Substitutions in a nanobody against a TIGR03067 domain-containing protein

The target, a TIGR03067 domain-containing protein from Actinomycetes: MRRLTGRWRIVEMDLWDRDAIDLVEPGFIELAADGTGQFGFIAVRGWMDCRTIERDSRTAVGFSWDGDDEGDQVSGRGWAALAQDATLEGHLFIHRGDDSGFRAEPYDRADRREGR

The starting nanobody: QGQLVESGGGLVQPGGSLRLSCADAGDDISLHVAAWYRQAPGKERELVARILIDGSTGYADFVKGRFTISRDNAKSTLYLQMNSLKPEDTAMYYCARPTGVRSRRLYWGQGTRVTVSA

Predicted structure:
Amino acid sequence: MRRLTGRWRIVEMDLWDRDAIDLVEPGFIELAADGTGQFGFIAVRGWMDCRTIERDSRTAVGFSWDGDDEGDQVSGRGWAALAQDATLEGHLFIHRGDDSGFRAEPYDRADRREGR
Amino acid sequence: QGQLVESGGGLVQPGGSLRLSCADAGDDISLHVAAWYRQAPGKERELVARILIDGSTGYADFVKGRFTISRDNAKSTLYLQMNSLKPEDTAMYYCARPTGVRSRRLYWGQGTRVTVSA
């Protein structure tokens, strides 16, 4: 869990290009040591309940989430794992909706502003 | 399901102004996050401005205070007021919004062309 903790910049998703990901703010996923987290992409904002999972030699979490999409209540699940190159990869599922893989990089810690 | 239609583009001299409009027939664009994007020839499409349901706005850095996104809820119309236009603002301008709950696709208009002659 410690190696996954922090703010991650979503740089790629399977179903959406970068301009859609960053519609509201730069796409992100943020994981805390206490198993909470949050993410944002397009107009979706989610709050996560994470559980550490074991994947052979990989550090990973599985999660459920609930949140908001333009004022509508939404929820889902997903997982995130640390890749060999120290990027974050995973998959996010919207309950009875779309799903997509994602890749994220460490957010620039010197620039905490979301200036889009 | 709505259909987004942009208008208000045209040929303008550097330093001039244009006001773009986007209508959403069959839906109320004021109930959505909405945005203007642009794409210049040979370049990738880029976000220009967006407006949230609560009315808060955001702009790309290149706007530098020159453009203002707004909407008229009574007319269900999104606007982009463009002032101090520069030749590099020449592009096709599109409005966009999300399609609905549980889908992350964007609805796009057909675009309106803005040409700023040097």
């Amino acid at each position: 869990m410690r190696r996954l903790t922090g703010r991650w910049r979503i740089v790629e998703m399977d179903l959406w290009d970068r301009d859609a990901i960053d519609l509201v703010e730069p796409g992100f996923i943020e994981l805390a040591a206490d198993g909470t987290g949050q993410f944002g992409f397009i107009a979706v904002r989610g709050w996560m309940d994470c559980r550490t999972i074991e994947r052979d030699s990989r550090t990973a979490v599985g999660f459920s989430w609930d949140g908001d999409d333009e004022g509508d209540q939404v929820s889902g699940r997903g997982w995130a794992a640390l890749a060999q190159d120290a990027t974050l990869e995973g998959h996010l599922f919207i309950h009875r909706g779309d799903d997509s893989g994602f890749r994220a990089e460490p957010y620039d810690r010197a620039d905490r502003r979301e200036g889009r | 399901q709505g259909q987004l239609v942009e208008s208000g583009g045209g040929l303008v001299q550097p330093g001039g102004s244009l006001r773009l409009s986007c209508a959403d027939a069959g839906d109320d664009i004021s109930l959505h996050v909405a945005a203007w994007y642009r794409q210049a020839p040979g370049k990738e499409r880029e976000l220009v401005a967006r407006i949230l349901i609560d009315g808060s706005t955001g702009y790309a850095d290149f706007v530098k205070g020159r453009f203002t996104i707004s909407r008229d809820n009574a007319k269900s119309t999104l606007y982009l007021q463009m002032n101090s236009l520069k030749p590099e603002d020449t592009a096709m301008y599109y409005c966009a919004r999300p399609t609905g709950v549980r889908s992350r696709r964007l609805y796009w208009g057909q675009g309106t062309r803005v040409t700023v002659s040097a």

The site on the target combined hydrophobic side chains, including Trp16, Leu23, Val24, Ile42 and Ile94, with the acidic Asp17, Asp19, Glu70, Asp72 and Asp98. In the starting model, the binder's CDR1 and CDR2 met target Leu23, Val24 and Glu70, its framework Tyr37 and Arg45 engaged target Asp19, and its CDR3 reached across to target Trp16 and Asp98. Numbering is sequential along each chain and follows no antibody scheme. None of these binders was made or tested, and all structures and binding effects are predictions.

The first design carried Val33→Tyr/Val101→Ala, and the predicted effect was neutral. Tyr33 kept the backbone hydrogen bond to target Glu70 and still lay against Leu23, but exchanged Val24 for Ile42. Ala101 let go of target Asp72. Elsewhere, binder Leu47 and Arg50 gained hydrogen bonds while His32 and Tyr37 lost theirs, so the changes may have cancelled. The starting sequence was kept.

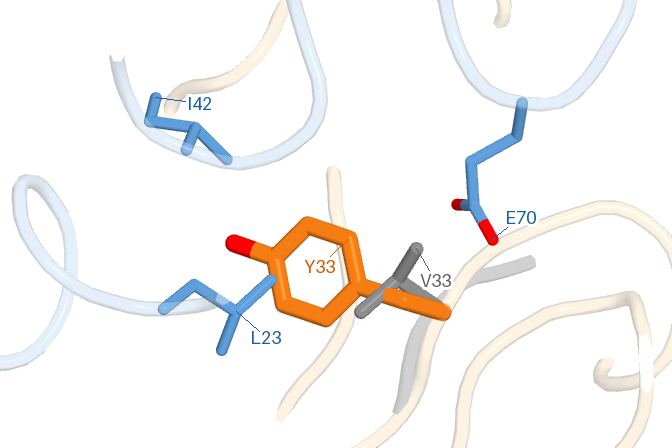
Val33→Tyr near target Leu23, Ile42 and Glu70, with the old binder overlaid on the new pose, the old side chain gray, the new one orange and target residues blue. Dashes in these pictures mark polar contacts in a single prediction; the text follows the consensus of the predictions, so the two can differ.

Gly58→Gln, in CDR2, had a strongly negative predicted effect and was dropped. The glycine had made no consistent contact, yet the variant could not be placed reliably on the target. The contacts do not explain this, though the backbone may need glycine's flexibility or small size here.

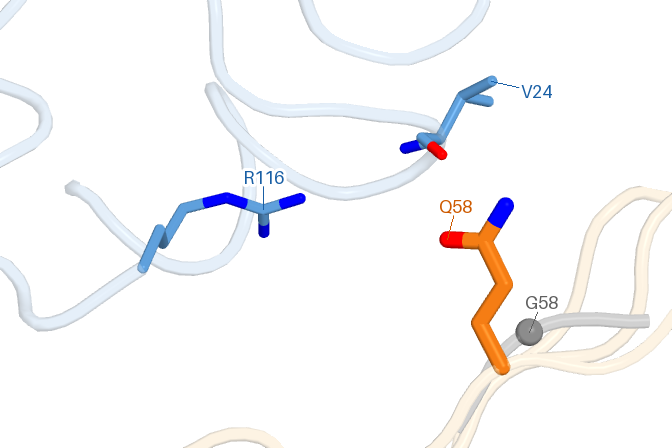
Gly58→Gln with target Val24 and Arg116.

For Pro98→Ser/Arg104→Ser, both in CDR3, the predicted effect was neutral, and neither was retained. Ser98 replaced proline's packing against target Leu23 and Glu70 with a hydrogen bond to Glu70. Ser104 lost target Phe41 and Ile42 but kept both the packing and the backbone hydrogen bond at Trp16, suggesting that the long arginine side chain was dispensable.

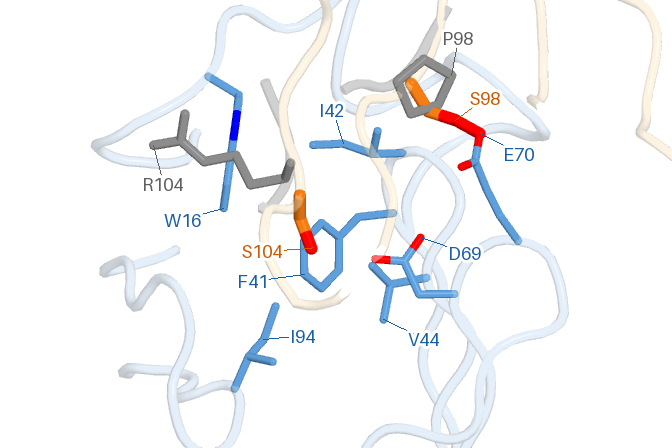
Pro98→Ser/Arg104→Ser with target residues including Trp16, Phe41, Ile42 and Glu70.

Arg50→Leu, in CDR2, was predicted to have a strongly negative effect. Arginine had rested on target Val24 and hydrogen-bonded to its backbone. A leucine side chain cannot make that bond, which may be why this design found no dependable binding position.

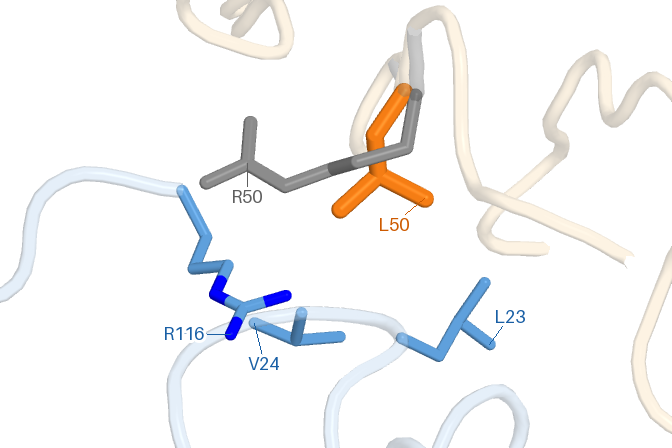
Arg50→Leu overlaid on the earlier pose, beside target Leu23, Val24 and Arg116.

With Arg50→Phe, the predicted effect was also strongly negative, and the binder's placement was uncertain. An aromatic ring apparently replaced arginine at target Val24 no better than leucine had. The start remained the best design so far.

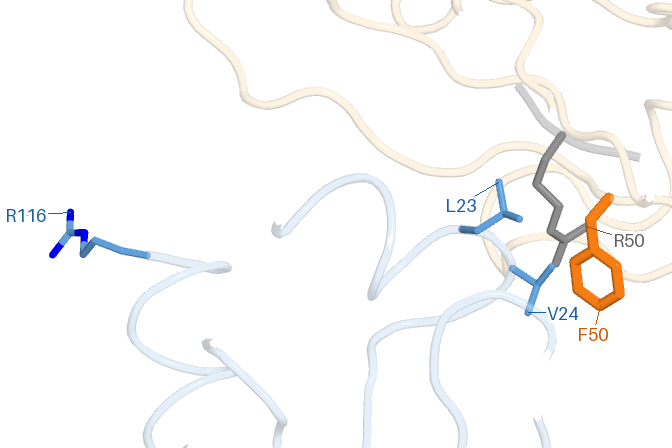
Arg50→Phe beside target Leu23, Val24 and Arg116.

Arg104→Thr gave a positive predicted effect and became the best design so far. Threonine gave up target Ile42, preserved the contacts with Trp16 and Phe41, and added backbone and side-chain hydrogen bonds to Asp98. Binder Arg50 also settled against target Leu23. A compact side chain with both a methyl and a hydroxyl plausibly suited this spot, where aromatic and acidic groups meet.

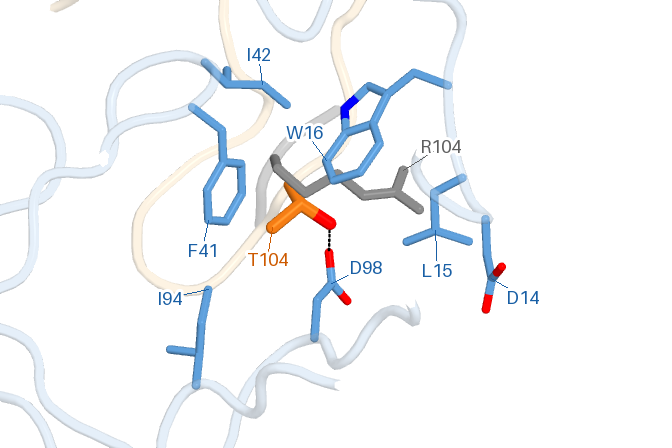
Arg104→Thr among target residues including Trp16, Phe41, Ile42 and Asp98.

On that background, the predicted effect of Arg50→Val/Pro98→Val was positive. Val50 still touched target Leu23 but lost the packing and hydrogen bond at Val24, while Val98 kept target Glu70 and left Leu23. Binder Val33 gained packing against target Glu70, and Thr104 gained a hydrogen bond to target Asp69. The loops may have seated better, but this design alone could not show which substitution helped. Both were carried forward.

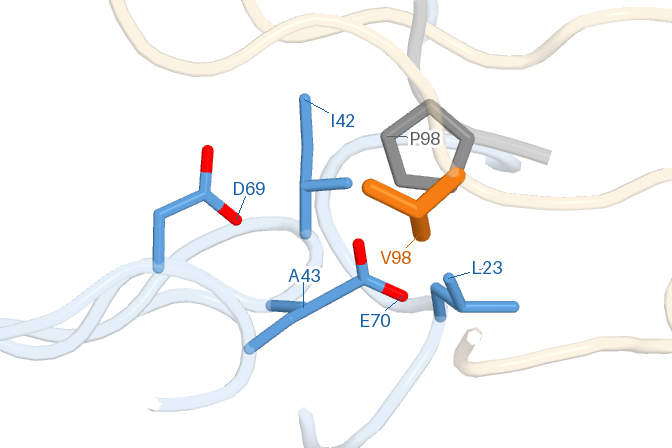
Pro98→Val with target Leu23, Ile42, Ala43, Asp69 and Glu70.

Leu31→Gly/Val101→Thr had essentially no predicted effect and was not kept. Binder position 31 only grazed target Glu70 with either residue. Thr101 turned a packing contact with target Asp72 into a hydrogen bond, seemingly an even exchange.

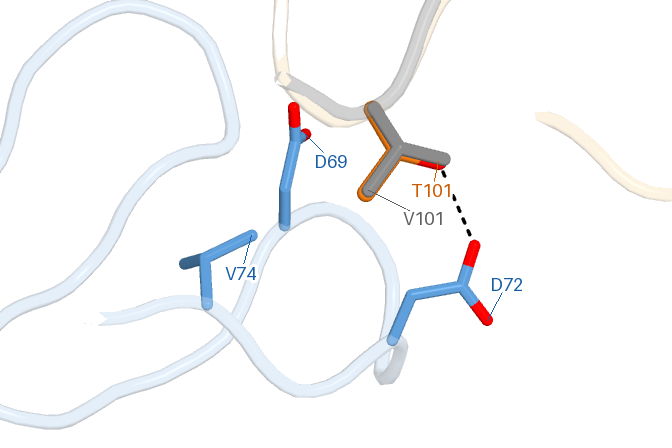
Val101→Thr near target Asp69, Asp72 and Val74.

Taken alone, Leu31→Gly was neutral in its predicted effect. The contact with target Glu70 stayed marginal, so this CDR1 leucine appeared to contribute little. The best design so far was unchanged.

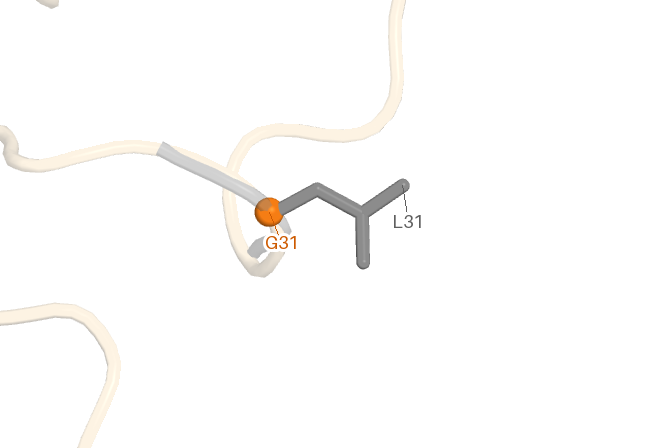
Leu31→Gly, with no target residue near enough to be drawn.

The predicted effect of Val33→Asn was strongly negative. Valine had nestled against target Leu23, Ala43 and Glu70, with its backbone bonded to Glu70, whereas the variant gave no well-defined complex. Burying a polar amide against that largely nonpolar surface was probably costly, and Val33 stayed.

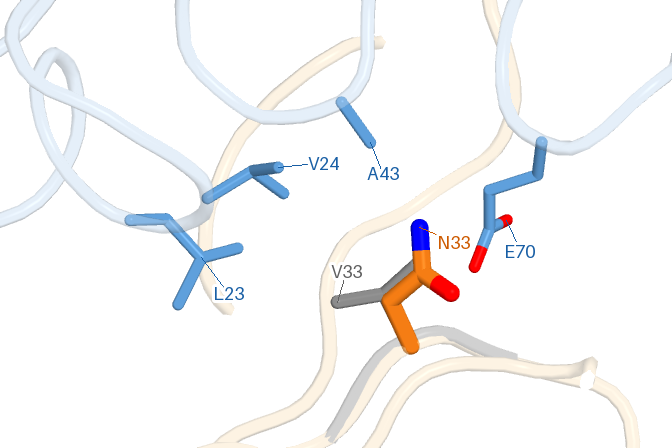
Val33→Asn overlaid on the earlier pose, with target Leu23, Val24, Ala43 and Glu70.

Val33→Trp/Tyr59→Gln produced a large negative predicted effect and was discarded. No reliable binding arrangement emerged. Tryptophan may have crowded the space that valine filled beside target Leu23, although tyrosine had been tolerated there in the first design. Binder Tyr59 had only brushed target Arg116, but its replacement could also have contributed.

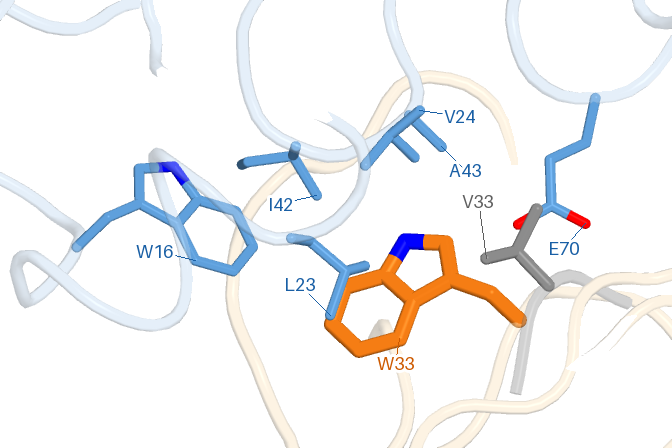
Val33→Trp amid target residues including Leu23, Val24, Ala43 and Glu70.

For Leu106→Ile, the predicted effect was strongly negative, so leucine was retained. Both isomers lay against target Ala20, but binder Thr104 lost its packing on target Trp16. Moving the side-chain branch closer to the backbone may have shifted this part of CDR3, so that a conservative substitution disturbed a neighbour's contact while preserving its own.

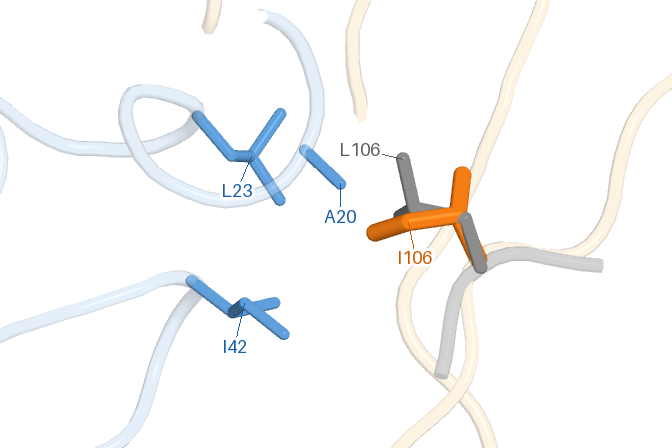
Leu106→Ile near target Ala20, Leu23 and Ile42.

Gly100→Asn/Thr104→Ile had a strongly negative predicted effect and was set aside. Asn100, like glycine, hardly reached target Asp69. Ile104 met target Trp16, Ile42 and Ile94 and made backbone hydrogen bonds to Trp16 and Asp98, but lost threonine's contact with Val44 and bond to Asp69. Binder Val101 and Arg102 also came away from target Asp72 and Ile94, respectively. The loop seemed to have rearranged, and either substitution could have been responsible.

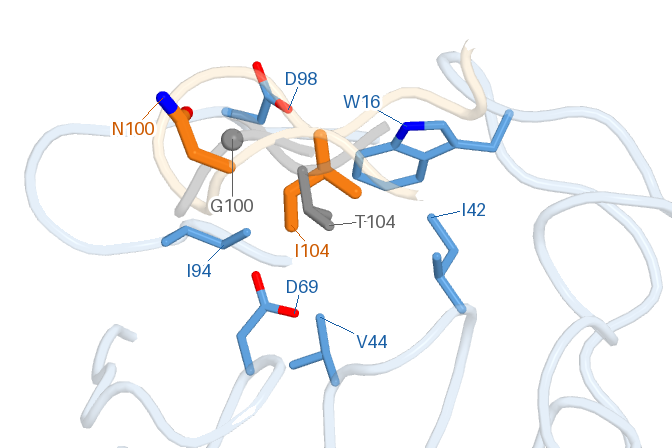
Gly100→Asn/Thr104→Ile with target Trp16, Ile42, Val44, Asp69, Ile94 and Asp98.

With Val101→Ile/Arg105→Asn, the predicted effect was strongly negative, and neither was adopted. Val101 had leaned on target Asp72, while Arg105, salt-bridged to target Asp98 at the start, by now only skimmed Trp16. These modest contacts do not explain why the variant lacked a convincing bound position.

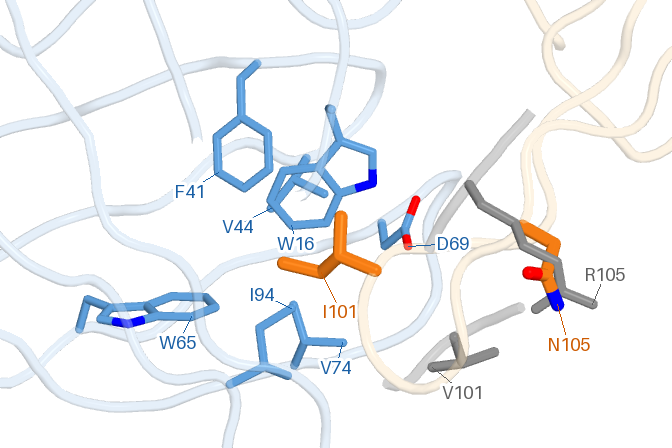
Val101→Ile/Arg105→Asn overlaid on the earlier pose, with target residues including Trp16, Asp69, Val74 and Ile94.

Val33→Phe/Val50→Glu was predicted to have a large negative effect and went no further. Both valines had touched target Leu23, and the new design could not be positioned with confidence. Extra bulk at 33 and a negative charge at 50, facing an already acidic target, were both plausible causes.

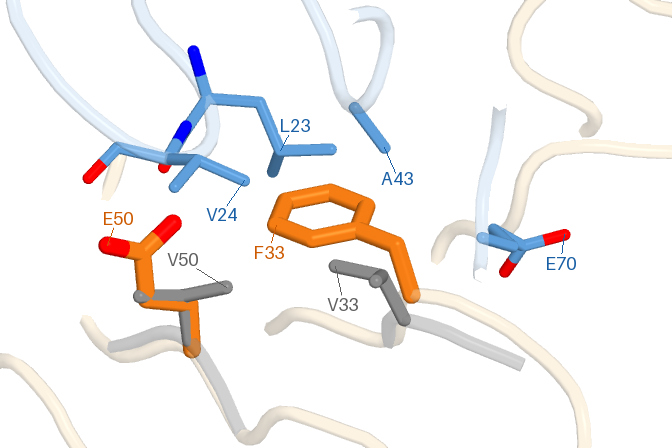
Val33→Phe/Val50→Glu overlaid on the earlier pose, with target Leu23, Val24, Ala43 and Glu70.

The predicted effect of Thr104→Trp was strongly negative. The indole spread across target Trp16, Phe41, Ile42, Val44, Trp65 and Ile94, but the backbone hydrogen bond moved from target Trp16 to Asp98 and the bond to Asp69 disappeared. Binder Val101 also lost target Asp72. Broader packing apparently did not compensate for unsettling the loop, and threonine was kept.

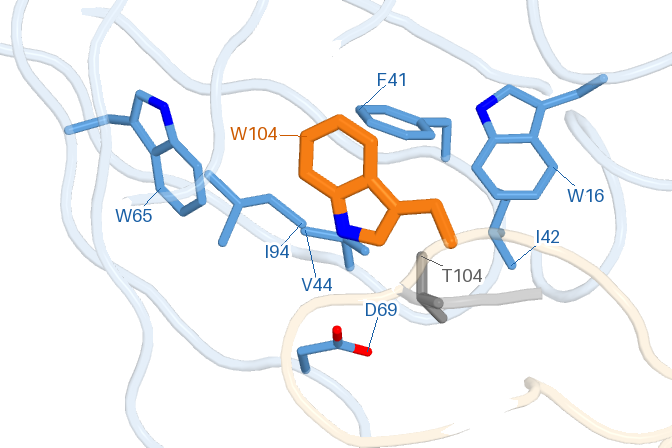
Thr104→Trp among target Trp16, Phe41, Ile42, Val44, Trp65, Asp69 and Ile94.

Leu52→Thr/Arg102→Trp gave a strongly negative predicted effect and was not retained. Thr52 no longer held leucine's contact with target Val24. Trp102 preserved the backbone pairing with target Asp98 and the packing on Arg96, but lost Ile94. Either loss of nonpolar contact might have outweighed a new hydrogen bond from binder Ser103 to target Asp98.

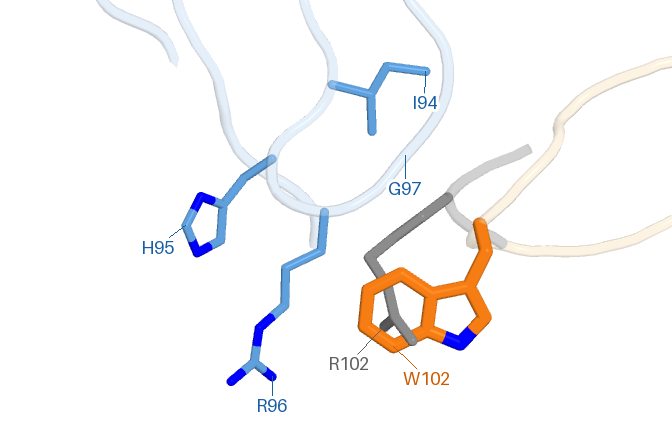
Arg102→Trp beside target Ile94, His95, Arg96 and Gly97.

For Leu31→Gly/Val50→Arg, the predicted effect was positive, and both were kept. Where valine had touched only target Leu23, the restored arginine lay along Leu23 and Val24 and hydrogen-bonded to the backbone of each. Since Leu31→Gly alone had been neutral, arginine was the likely source of the gain. This also suggested that the earlier Arg50→Val/Pro98→Val design had benefited from Val98 despite losing the arginine.

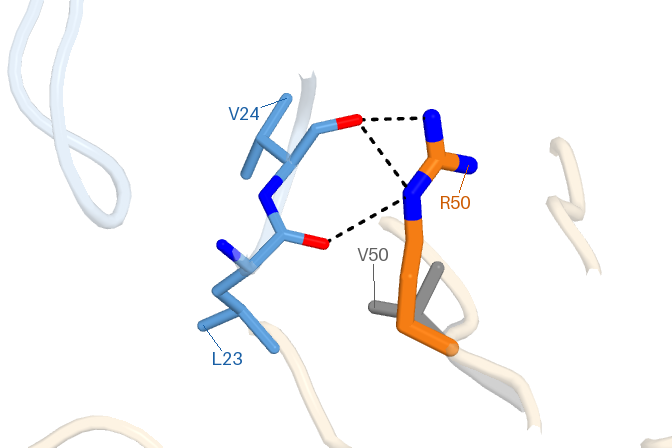
Val50→Arg beside target Leu23 and Val24.

That design was the best overall. It differed from the start by Leu31→Gly/Pro98→Val/Arg104→Thr, with a strongly positive combined predicted effect and a confidently modelled interface.

Its sequence: QGQLVESGGGLVQPGGSLRLSCADAGDDISGHVAAWYRQAPGKERELVARILIDGSTGYADFVKGRFTISRDNAKSTLYLQMNSLKPEDTAMYYCARVTGVRSTRLYWGQGTRVTVSA

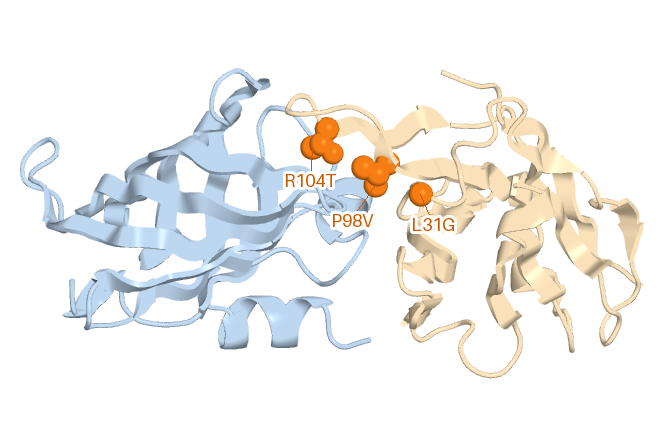
The whole final complex, with the target pale blue, the binder pale orange and the side chains that differ from the start as orange spheres.

Against this target, the predictions favored a binder that covered the hydrophobic patches while hydrogen-bonding to the nearby backbone and acids. Around target Leu23, Val24, Ala43 and Glu70, that meant binder Arg50 for both packing and backbone bonds, compact nonpolar valines at 33 and probably 98, and possibly leucine at 52. In CDR3 they favored a small, hydroxyl-bearing threonine at 104, whose backbone bond to target Trp16 persisted while its other hydrogen bonds varied, and leucine at 106 against target Ala20. Binder Arg102 paired with the backbone of target Asp98, binder His32 and Ile53 met target Glu70, and framework Tyr37 and Arg45 held target Asp19, with Arg45 also bridging to Asp17. Of these five, only Arg102 was ever varied.

The predictions tolerated losing the side chain at binder position 31. They disfavored asparagine at 33, leucine or phenylalanine at 50, glutamine in place of Gly58, tryptophan at 104 and isoleucine at 106, and they gave no reward for extra hydrophobic bulk that displaced existing hydrogen bonds.